User: The target is an ECF-subfamily RNA polymerase sigma-70 factor from Micromonosporaceae.

Target sequence: MSPPVRDRDRGTLEPVPATGASATGASAVAGFDEFYAANFDSLTLQLCAYTGDLAFAQDLVQDAFCRALPRWQTISMYDNPTAWVRRVAWNLAKNRFRQVRRAFAAAARMRPATVDAPTADRVDLVRALAKVPARARRVFILYHIADLSIADIAVQEQAAENTVKSWLRRARLVLAEELAEKWTEDDGAGSR

Starting nanobody, numbered sequentially along the chain: EVQLVESGGRLVRTGGSLRLSCAASGFTFSKWNMGWFRQAPGKEREVVAAIMPGGVYAWHADFVKGRFTISRDNAKNTVYLQMNSLKPEDTAVYYCAALYWSNGGSGKVYWGQGTQVTVSS

Co-folded model of the target and the binder:
Amino acid sequence: MSPPVRDRDRGTLEPVPATGASATGASAVAGFDEFYAANFDSLTLQLCAYTGDLAFAQDLVQDAFCRALPRWQTISMYDNPTAWVRRVAWNLAKNRFRQVRRAFAAAARMRPATVDAPTADRVDLVRALAKVPARARRVFILYHIADLSIADIAVQEQAAENTVKSWLRRARLVLAEELAEKWTEDDGAGSR
Amino acid sequence: EVQLVESGGRLVRTGGSLRLSCAASGFTFSKWNMGWFRQAPGKEREVVAAIMPGGVYAWHADFVKGRFTISRDNAKNTVYLQMNSLKPEDTAVYYCAALYWSNGGSGKVYWGQGTQVTVSS
């Protein structure tokens, strides 16, 4: 069990063995690299559905795995190690938002200053998802990434199944347009 | 350059509703945190609401919770504040604000010019 979520800048999370976890994990340390490789992209997409920023989502998920590594012997014995990492990444996202709120509050007492805007990023799947309306984007991720059924999504979203299907269709249309545009652009990518 | 332009402020009666809009340009809107602030006469500026780039995580100050709702439309580069059950103490200049938070920490907060909301008794 992760520590309670707090309204603080920094979350301190400590691993807690899941009830019923096997004690056979002593030789499972070699599994961390495989576990990381199998889950990083999926968790990043899940986080990006809420953050709207690929780089931020990658950093949060990377940080969560870095926190898992020194505790891997314990975490690998949990019923669902992926859920542990996901919860840590979620708490880090919420902690970052609390830091944003505090930065806004501090700025309320100061005069504004000018700063240059960041440069635009290239379009990719995660950025294409950011172009999907928020409800349709969440439904798309729940269906295609989290493997929830239409019925389960309908219950969770408090909507009719046909409405969920319409949101999926909308998301697919937006993604097709964005990815087709990407595929037709000059593709000089291949370096940093 | 970052530009934030608020609109929609006007005189309304107590119990009324109003929606504020803030049009943004000069930055990648979908990657930035957005917020609404207000400053009443003789009072310090205060945070009313804030919303993450994804649009799902939002926060509202306790004094407006249940009455005001922040939202964003990343396709239109616009952030909104829906204001319901307005009270005379909501009378203030309302400011849109933007903040980018990167791996290197928080950037500066950019402000709009403000829009006046006046709630009559």
């Amino acid at each position: 069990m992760s520590p309670p979520v707090r309204d603080r800048d920094r979350g301190t999370l400590e691993p807690v063995p899941a009830t019923g976890a096997s004690a056979t994990g002593a030789s499972a340390v070699a599994g961390f690299d495989e576990f990381y490789a199998a889950n990083f992209d999926s968790l990043t997409l899940q986080l990006c559905a809420y953050t709207g920023d690929l780089a931020f989502a990658q950093d949060l998920v990377q940080d969560a795995f870095c926190r898992a590594l020194p505790r891997w012997q314990t975490i690998s014995m949990y019923d669902n190690p992926t859920a542990w990492v996901r919860r840590v990444a979620w708490n880090l996202a919420k902690n970052r938002f609390r830091q944003v709120r505090r930065a806004f509050a501090a700025a309320a007492r100061m005069r504004p200053a000018t700063v240059d805007a960041p440069t635009a990023d290239r379009v990719d799947l995660v950025r294409a998802l950011a172009k999907v309306p928020a409800r349709a984007r969440r439904v798309f991720i729940l269906y295609h990434i989290a493997d929830l059924s239409i019925a389960d999504i309908a219950v969770q979203e408090q909507a009719a199944e046909n409405t969920v299907k319409s949101w999926l269709r909308r998301a697919r249309l937006v993604l097709a347009e964005e990815l087709a545009e990407k595929w037709t652009e000059d593709d000089g990518a291949g370096s940093r | 350059e970052v530009q934030l332009v608020e609109s929609g402020g006007r005189l309304v009666r107590t119990g009324g509703s109003l929606r504020l809009s803030c049009a943004a340009s000069g930055f990648t809107f979908s990657k930035w945190n957005m917020g609404w602030f207000r400053q009443a006469p003789g009072k310090e500026r205060e945070v009313v609401a804030a919303i993450m780039p994804g649009g799902v995580y939002a926060w509202h100050a306790d004094f407006v919770k249940g009455r005001f709702t922040i939202s964003r439309d990343n396709a239109k580069n616009t952030v909104y504040l829906q204001m319901n059950s307005l009270k005379p103490e909501d009378t203030a200049v309302y400011y849109c604000a933007a903040l980018y938070w990167s791996n290197g920490g928080s950037g500066k907060v950019y402000w709009g010019q403000g829009t006046q909301v006046t709630v009559s008794s």

All structures and binding outcomes here are computed predictions, not laboratory measurements.

What do the binder swaps G54S in CDR2 and N103R and K108Y in CDR3 do?

Expert: The starting nanobody has no reliable placement on the target, so its contacts are unknown. This design underperforms it in silico and is also unplaced, leaving no contacts to explain why. The start remains the baseline.

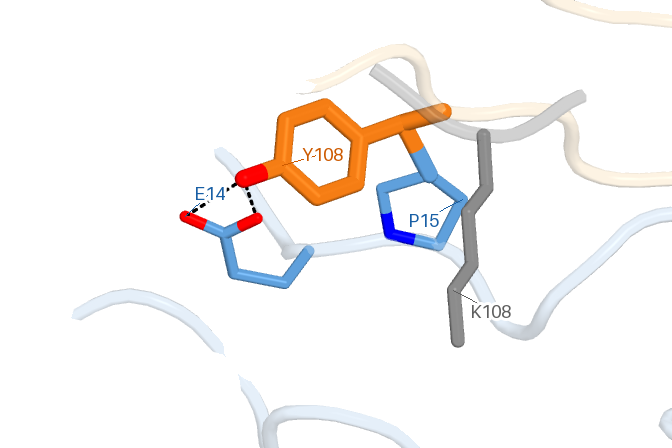
Binder K108Y is overlaid near target E14 and P15, with the old side chain gray, the new one orange and target residues blue. Here and below, any dashes link polar atoms that lie close in one sampled model; the text follows the consensus of the predictions, so the two can differ.

User: What about W59Y in CDR2 with Y110F in CDR3?

Expert: Neither original residue has a known partner. The pair underperforms in silico, still without a dependable pose, and is dropped.

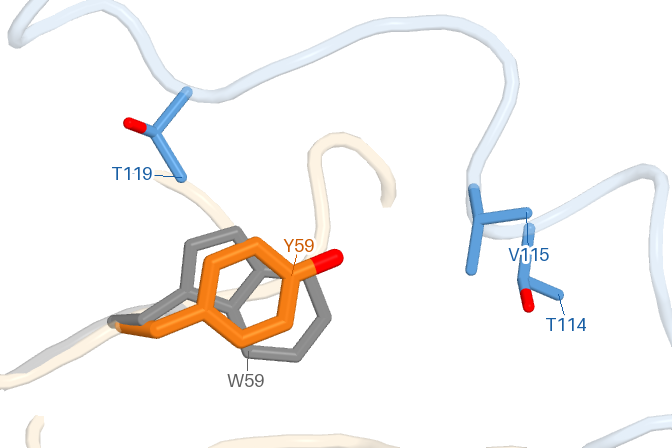
Binder W59Y is overlaid near target T114, V115 and T119.

User: And N33F in CDR1 with N103R?

Expert: Both asparagines lack assignable contacts. This design outperforms the start in silico and becomes the baseline. Binder F33 nestles against target F56, F97, V100 and F104, while binder R103 forms a salt bridge with target D59. Covering that hydrophobic patch and pairing charges may both help.

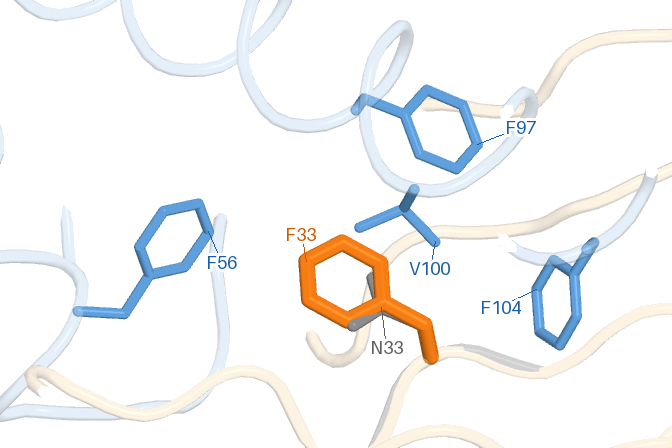
Binder N33F is overlaid against target F56, F97, V100 and F104.

User: How do K31H in CDR1 and M52N and W59D in CDR2 fare?

Expert: Binder K31 grazes target D53, M52 rests on target W90, A93 and F97, and W59 on target F97 and R101. The design underperforms in silico and is set aside. Its pose becomes uncertain, perhaps because polar side chains cover target F97 poorly.

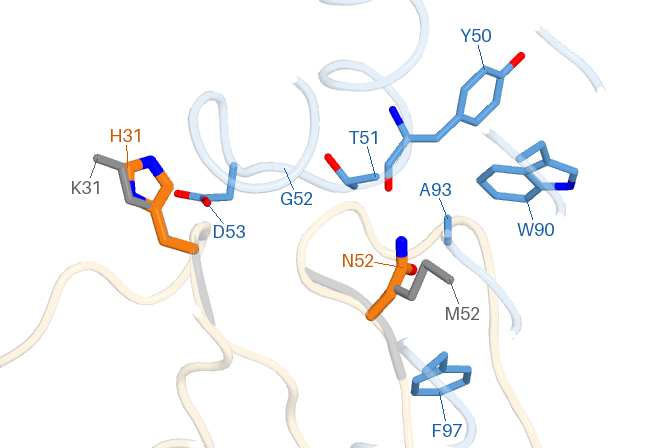
Binder M52N and K31H are laid onto the earlier pose near target D53, W90, A93 and F97.

User: What happens with F33N, Y57M in CDR2 and G107F in CDR3?

Expert: Binder F33 covers the hydrophobic patch, Y57 lies against target W90, K94 and F97, and G107 has no steady partner. The combination outperforms the baseline in silico and replaces it. In a shifted pose, binder N33 meets target V100 and F104, M57 meets target Y50, T51, A93 and F97, and F107 reaches target A103. Flexible methionine and the added ring may suit this arrangement, though no swap can be credited alone.

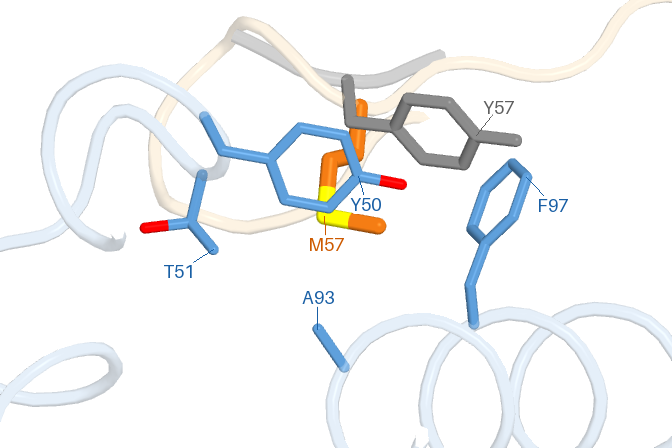
Binder Y57M is overlaid among target Y50, T51, A93 and F97.

User: What about R103N by itself?

Expert: Binder R103 now sits near target R96, a like charge. The design performs about level in silico, so arginine stays. Binder N103 hydrogen-bonds to target D147 and the backbone of target Y143, but this seemingly friendlier chemistry brings no clear gain.

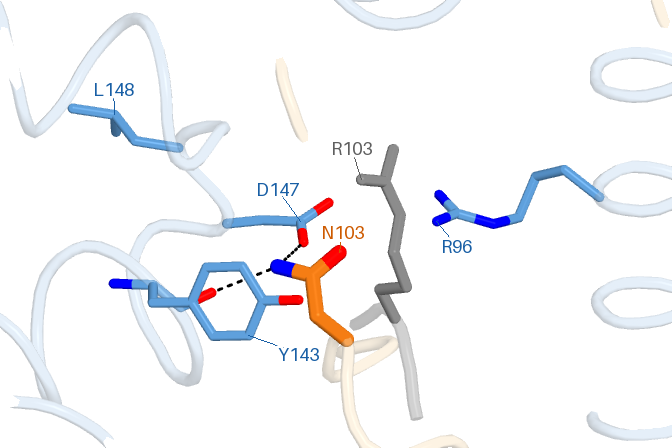
Binder R103N is overlaid near target R96, Y143, D147 and L148.

User: And S106Y in CDR3?

Expert: Binder S106 only brushes target R122. This swap outperforms the baseline in silico by a wide margin and is kept. Binder Y106 lies against target D116, and F107 gains target A107, although W101 loses target A103. The larger side chain probably reaches surface that serine cannot.

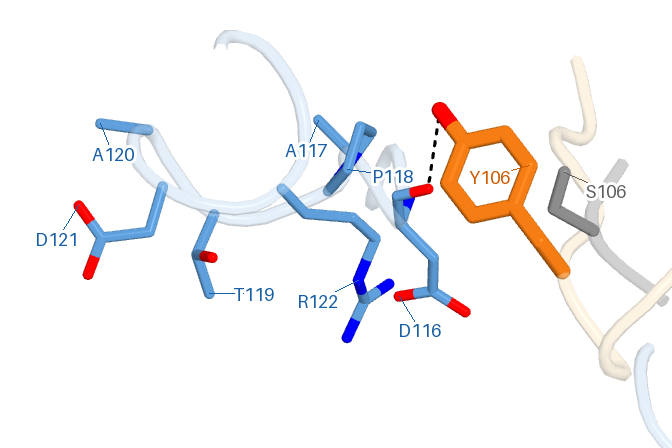
Binder S106Y is shown beside target D116 through R122.

User: What do V56F and M57F in CDR2 do alongside Y106D?

Expert: Binder V56 touches target T51 and G52, M57 spans target Y50, T51, A93 and F97, and Y106 meets target D116. In silico, the design underperforms heavily, so the baseline holds. No reliable pose remains. A rigid ring may fit poorly at binder position 57, or the new aspartate may repel target D116.

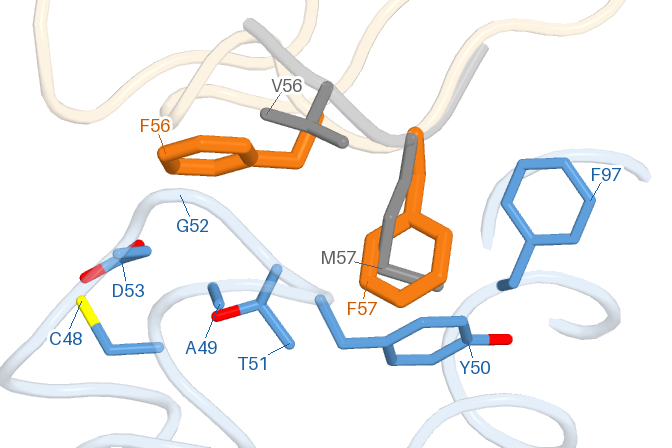
Binder M57F and V56F are laid onto the earlier pose near target Y50, T51, G52 and F97.

User: How about G35Y in CDR1 with M57I and W59I?

Expert: Binder G35 skims target F104, M57 bridges target Y50 and F97, and W59 covers target F97, V100, R101 and F104. This set greatly underperforms in silico and is discarded. Its placement is uncertain; tyrosine may crowd the interface, and the isoleucines may lack the necessary reach.

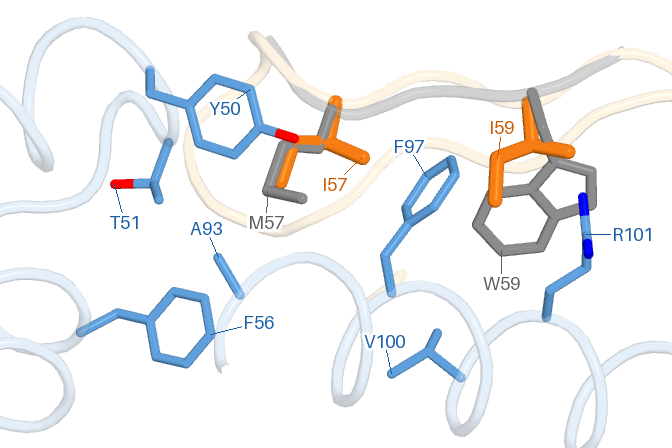
Binder M57I and W59I are laid onto the earlier pose near target Y50, F97, V100 and R101.

User: What does G54R do alone?

Expert: Binder G54 lightly touches target T51, G52 and D53. Arginine underperforms sharply in silico, so glycine stays. Despite the nearby acid, the binder loses its defined pose, suggesting that this turn needs glycine's small size or backbone freedom.

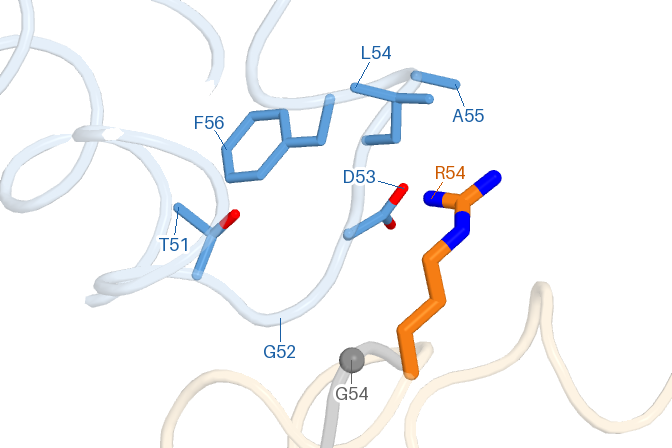
Binder G54R is laid onto the earlier pose beside target T51 through F56.

User: And V56F with the CDR3 swaps W101L and Y106S?

Expert: Binder V56 contacts target T51 and G52, W101 lies along target R96, Q99 and V100, and Y106 meets target D116. Together the swaps outperform the baseline in silico and are carried forward. Binder F56 extends across target A49 to G52. Binder L101 keeps tryptophan's partners and, like S102, gains a backbone hydrogen bond to target R96. Binder K31 pairs with target D152, and R103 bonds to the backbone of target L148. These gains plausibly outweigh losing steady contact at binder position 106.

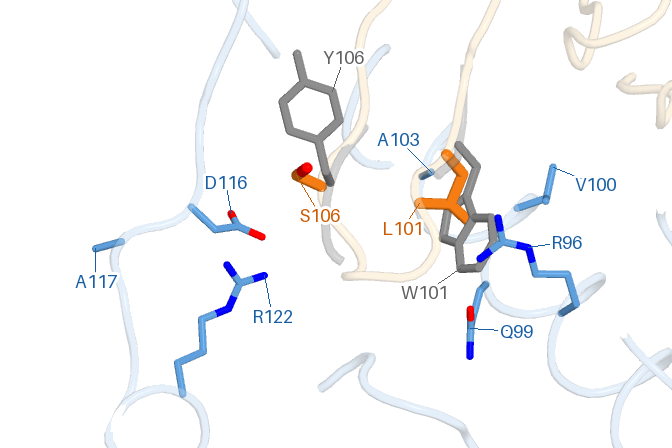
Binder W101L and Y106S are shown with target R96, Q99, V100 and D116.

User: What about L99Y in CDR3?

Expert: Binder L99 sits against target A103 and F104. The design underperforms severely in silico, and leucine is retained. The pose is no longer trustworthy, possibly because a longer, polar-tipped ring fits badly against this nonpolar stretch of helix.

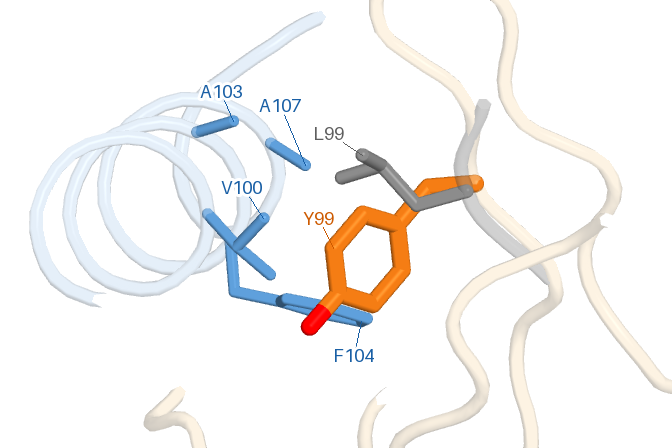
Binder L99Y is laid onto the earlier pose near target V100, A103, F104 and A107.

User: How does M52G fare with M57F and, in CDR3, G104S?

Expert: Binder M52 presses on target F56, F97 and V100, M57 on target Y50, T51, A93 and F97, and G104 grazes target H144. The baseline stands, as this design strongly underperforms in silico. The pose shifts: binder G52 hardly reaches target F97, F57 moves toward target W90 and K94, and S104 has no steady partner. Removing both methionines probably disrupts the hydrophobic fit.

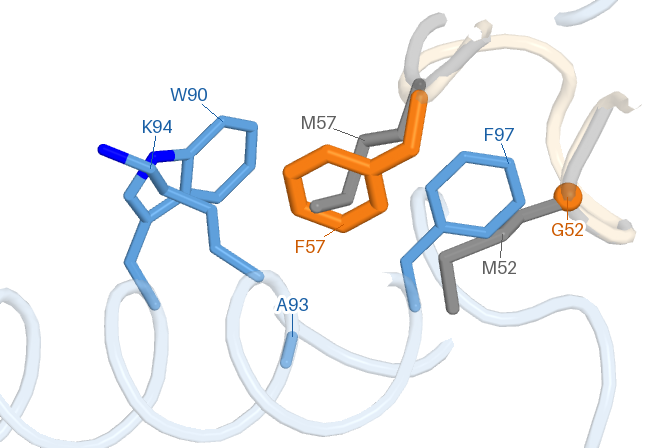
Binder M57F and M52G are overlaid near target W90, A93, K94 and F97.

User: And M34W in CDR1 with L101Y?

Expert: Binder M34 just brushes target F104, while L101 lines target R96, Q99 and V100. The pair underperforms in silico and is not kept. Binder W34 adds no contact, and Y101 gains target A103, but the pose shifts and both backbone hydrogen bonds to target R96 disappear. Added bulk may displace the loop.

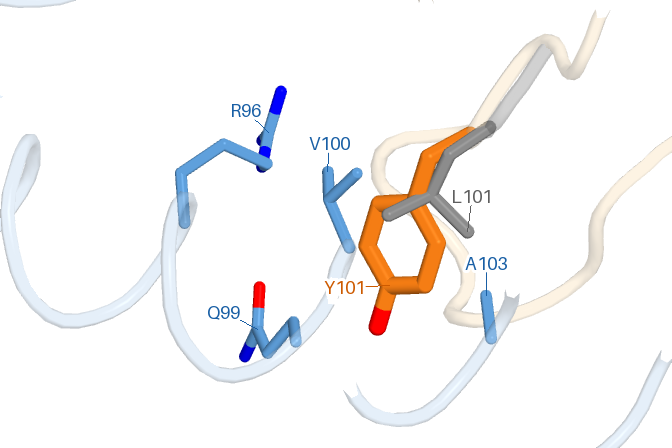
Binder L101Y is shown against target R96, Q99, V100 and A103.

User: What comes of N33P with F107Y?

Expert: Binder N33 touches target V100 and F104, and F107 covers target A103, A106, A107 and M110. This design underperforms in silico, leaving the baseline unchanged. Binder P33 retains only target V100, and Y107 only target A103. The hydroxyl may suit that nonpolar surface poorly, or proline may distort CDR1.

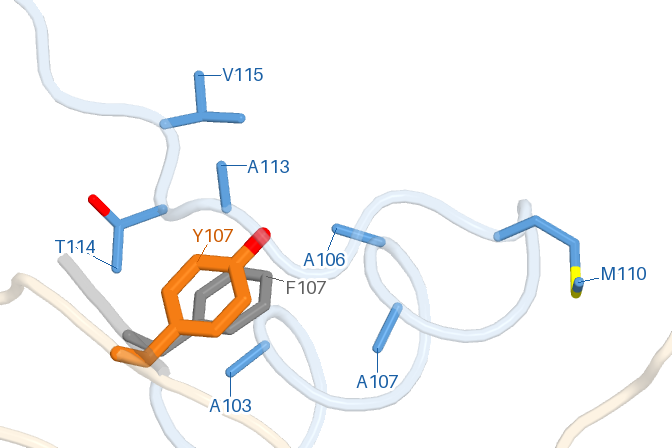
Binder F107Y is shown near target A103, A106, A107 and M110.

User: What about A50H in CDR2 with L99Y and V109W in CDR3?

Expert: Binder A50 meets target F104, L99 meets target A103 and F104, and V109 skims target A107. In silico the trio underperforms by a large margin and is dropped. Each new side chain touches more of the helix, but the pose shifts, breaking the bonds from binder K31 to target D152 and binder S102 to target R96. The extra bulk seems to cost more than it adds.

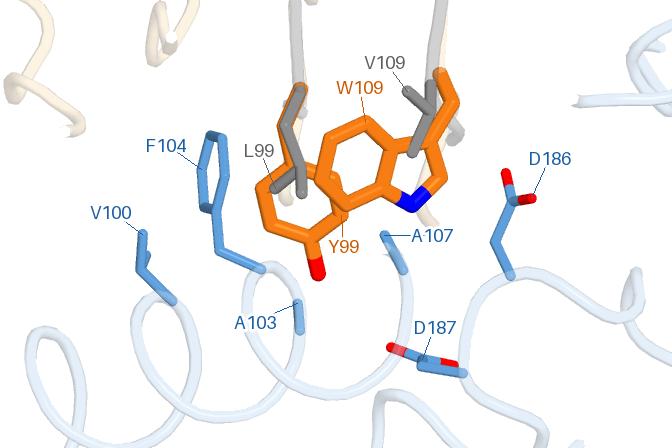
Binder L99Y and V109W are overlaid near target V100, A103, F104 and A107.

User: Which design is best overall, and what does this target want?

Expert: The design carrying V56F, Y57M, W101L, N103R and G107F far outperforms the start in silico and has a confidently predicted interface.

Its sequence: EVQLVESGGRLVRTGGSLRLSCAASGFTFSKWNMGWFRQAPGKEREVVAAIMPGGFMAWHADFVKGRFTISRDNAKNTVYLQMNSLKPEDTAVYYCAALYLSRGGSFKVYWGQGTQVTVSS

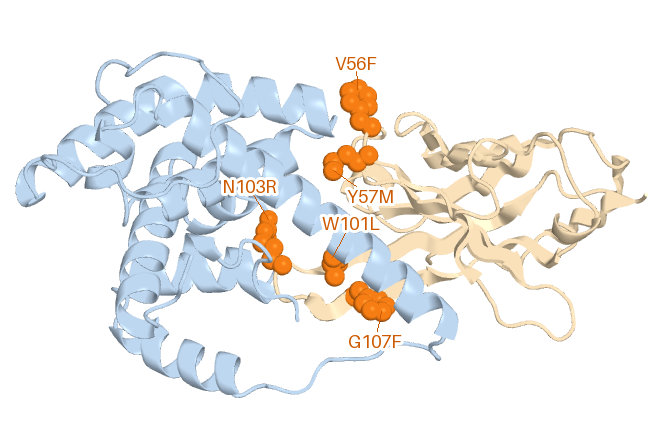
The whole complex shows the target in pale blue and the binder in pale orange, with side chains that differ from the start as orange spheres.

The predictions favor close, largely hydrophobic coverage of the target helix around F97, V100 and F104. On the binder, that means flexible M52 and M57, broad W59, compact N33 and A50, leucines at 99 and 101, and nonpolar F107, supported by framework F37, V47 and W111. Binder F56 adds an aromatic face over target A49 to G52.

Polar links complete the modelled interface. Binder K31 pairs with target D152, and the backbone of binder L101 and S102 bonds to target R96. Binder R103 pairs with target D59 and D147, though asparagine does about as well in an earlier baseline.

The predictions argue most directly against the binder swaps G54R and L99Y. With less certainty, since the swaps come in groups, they disfavor phenylalanine or isoleucine at binder position 57, small or polar replacements at 52 and 59, and bulk that gains contact at the expense of the polar links.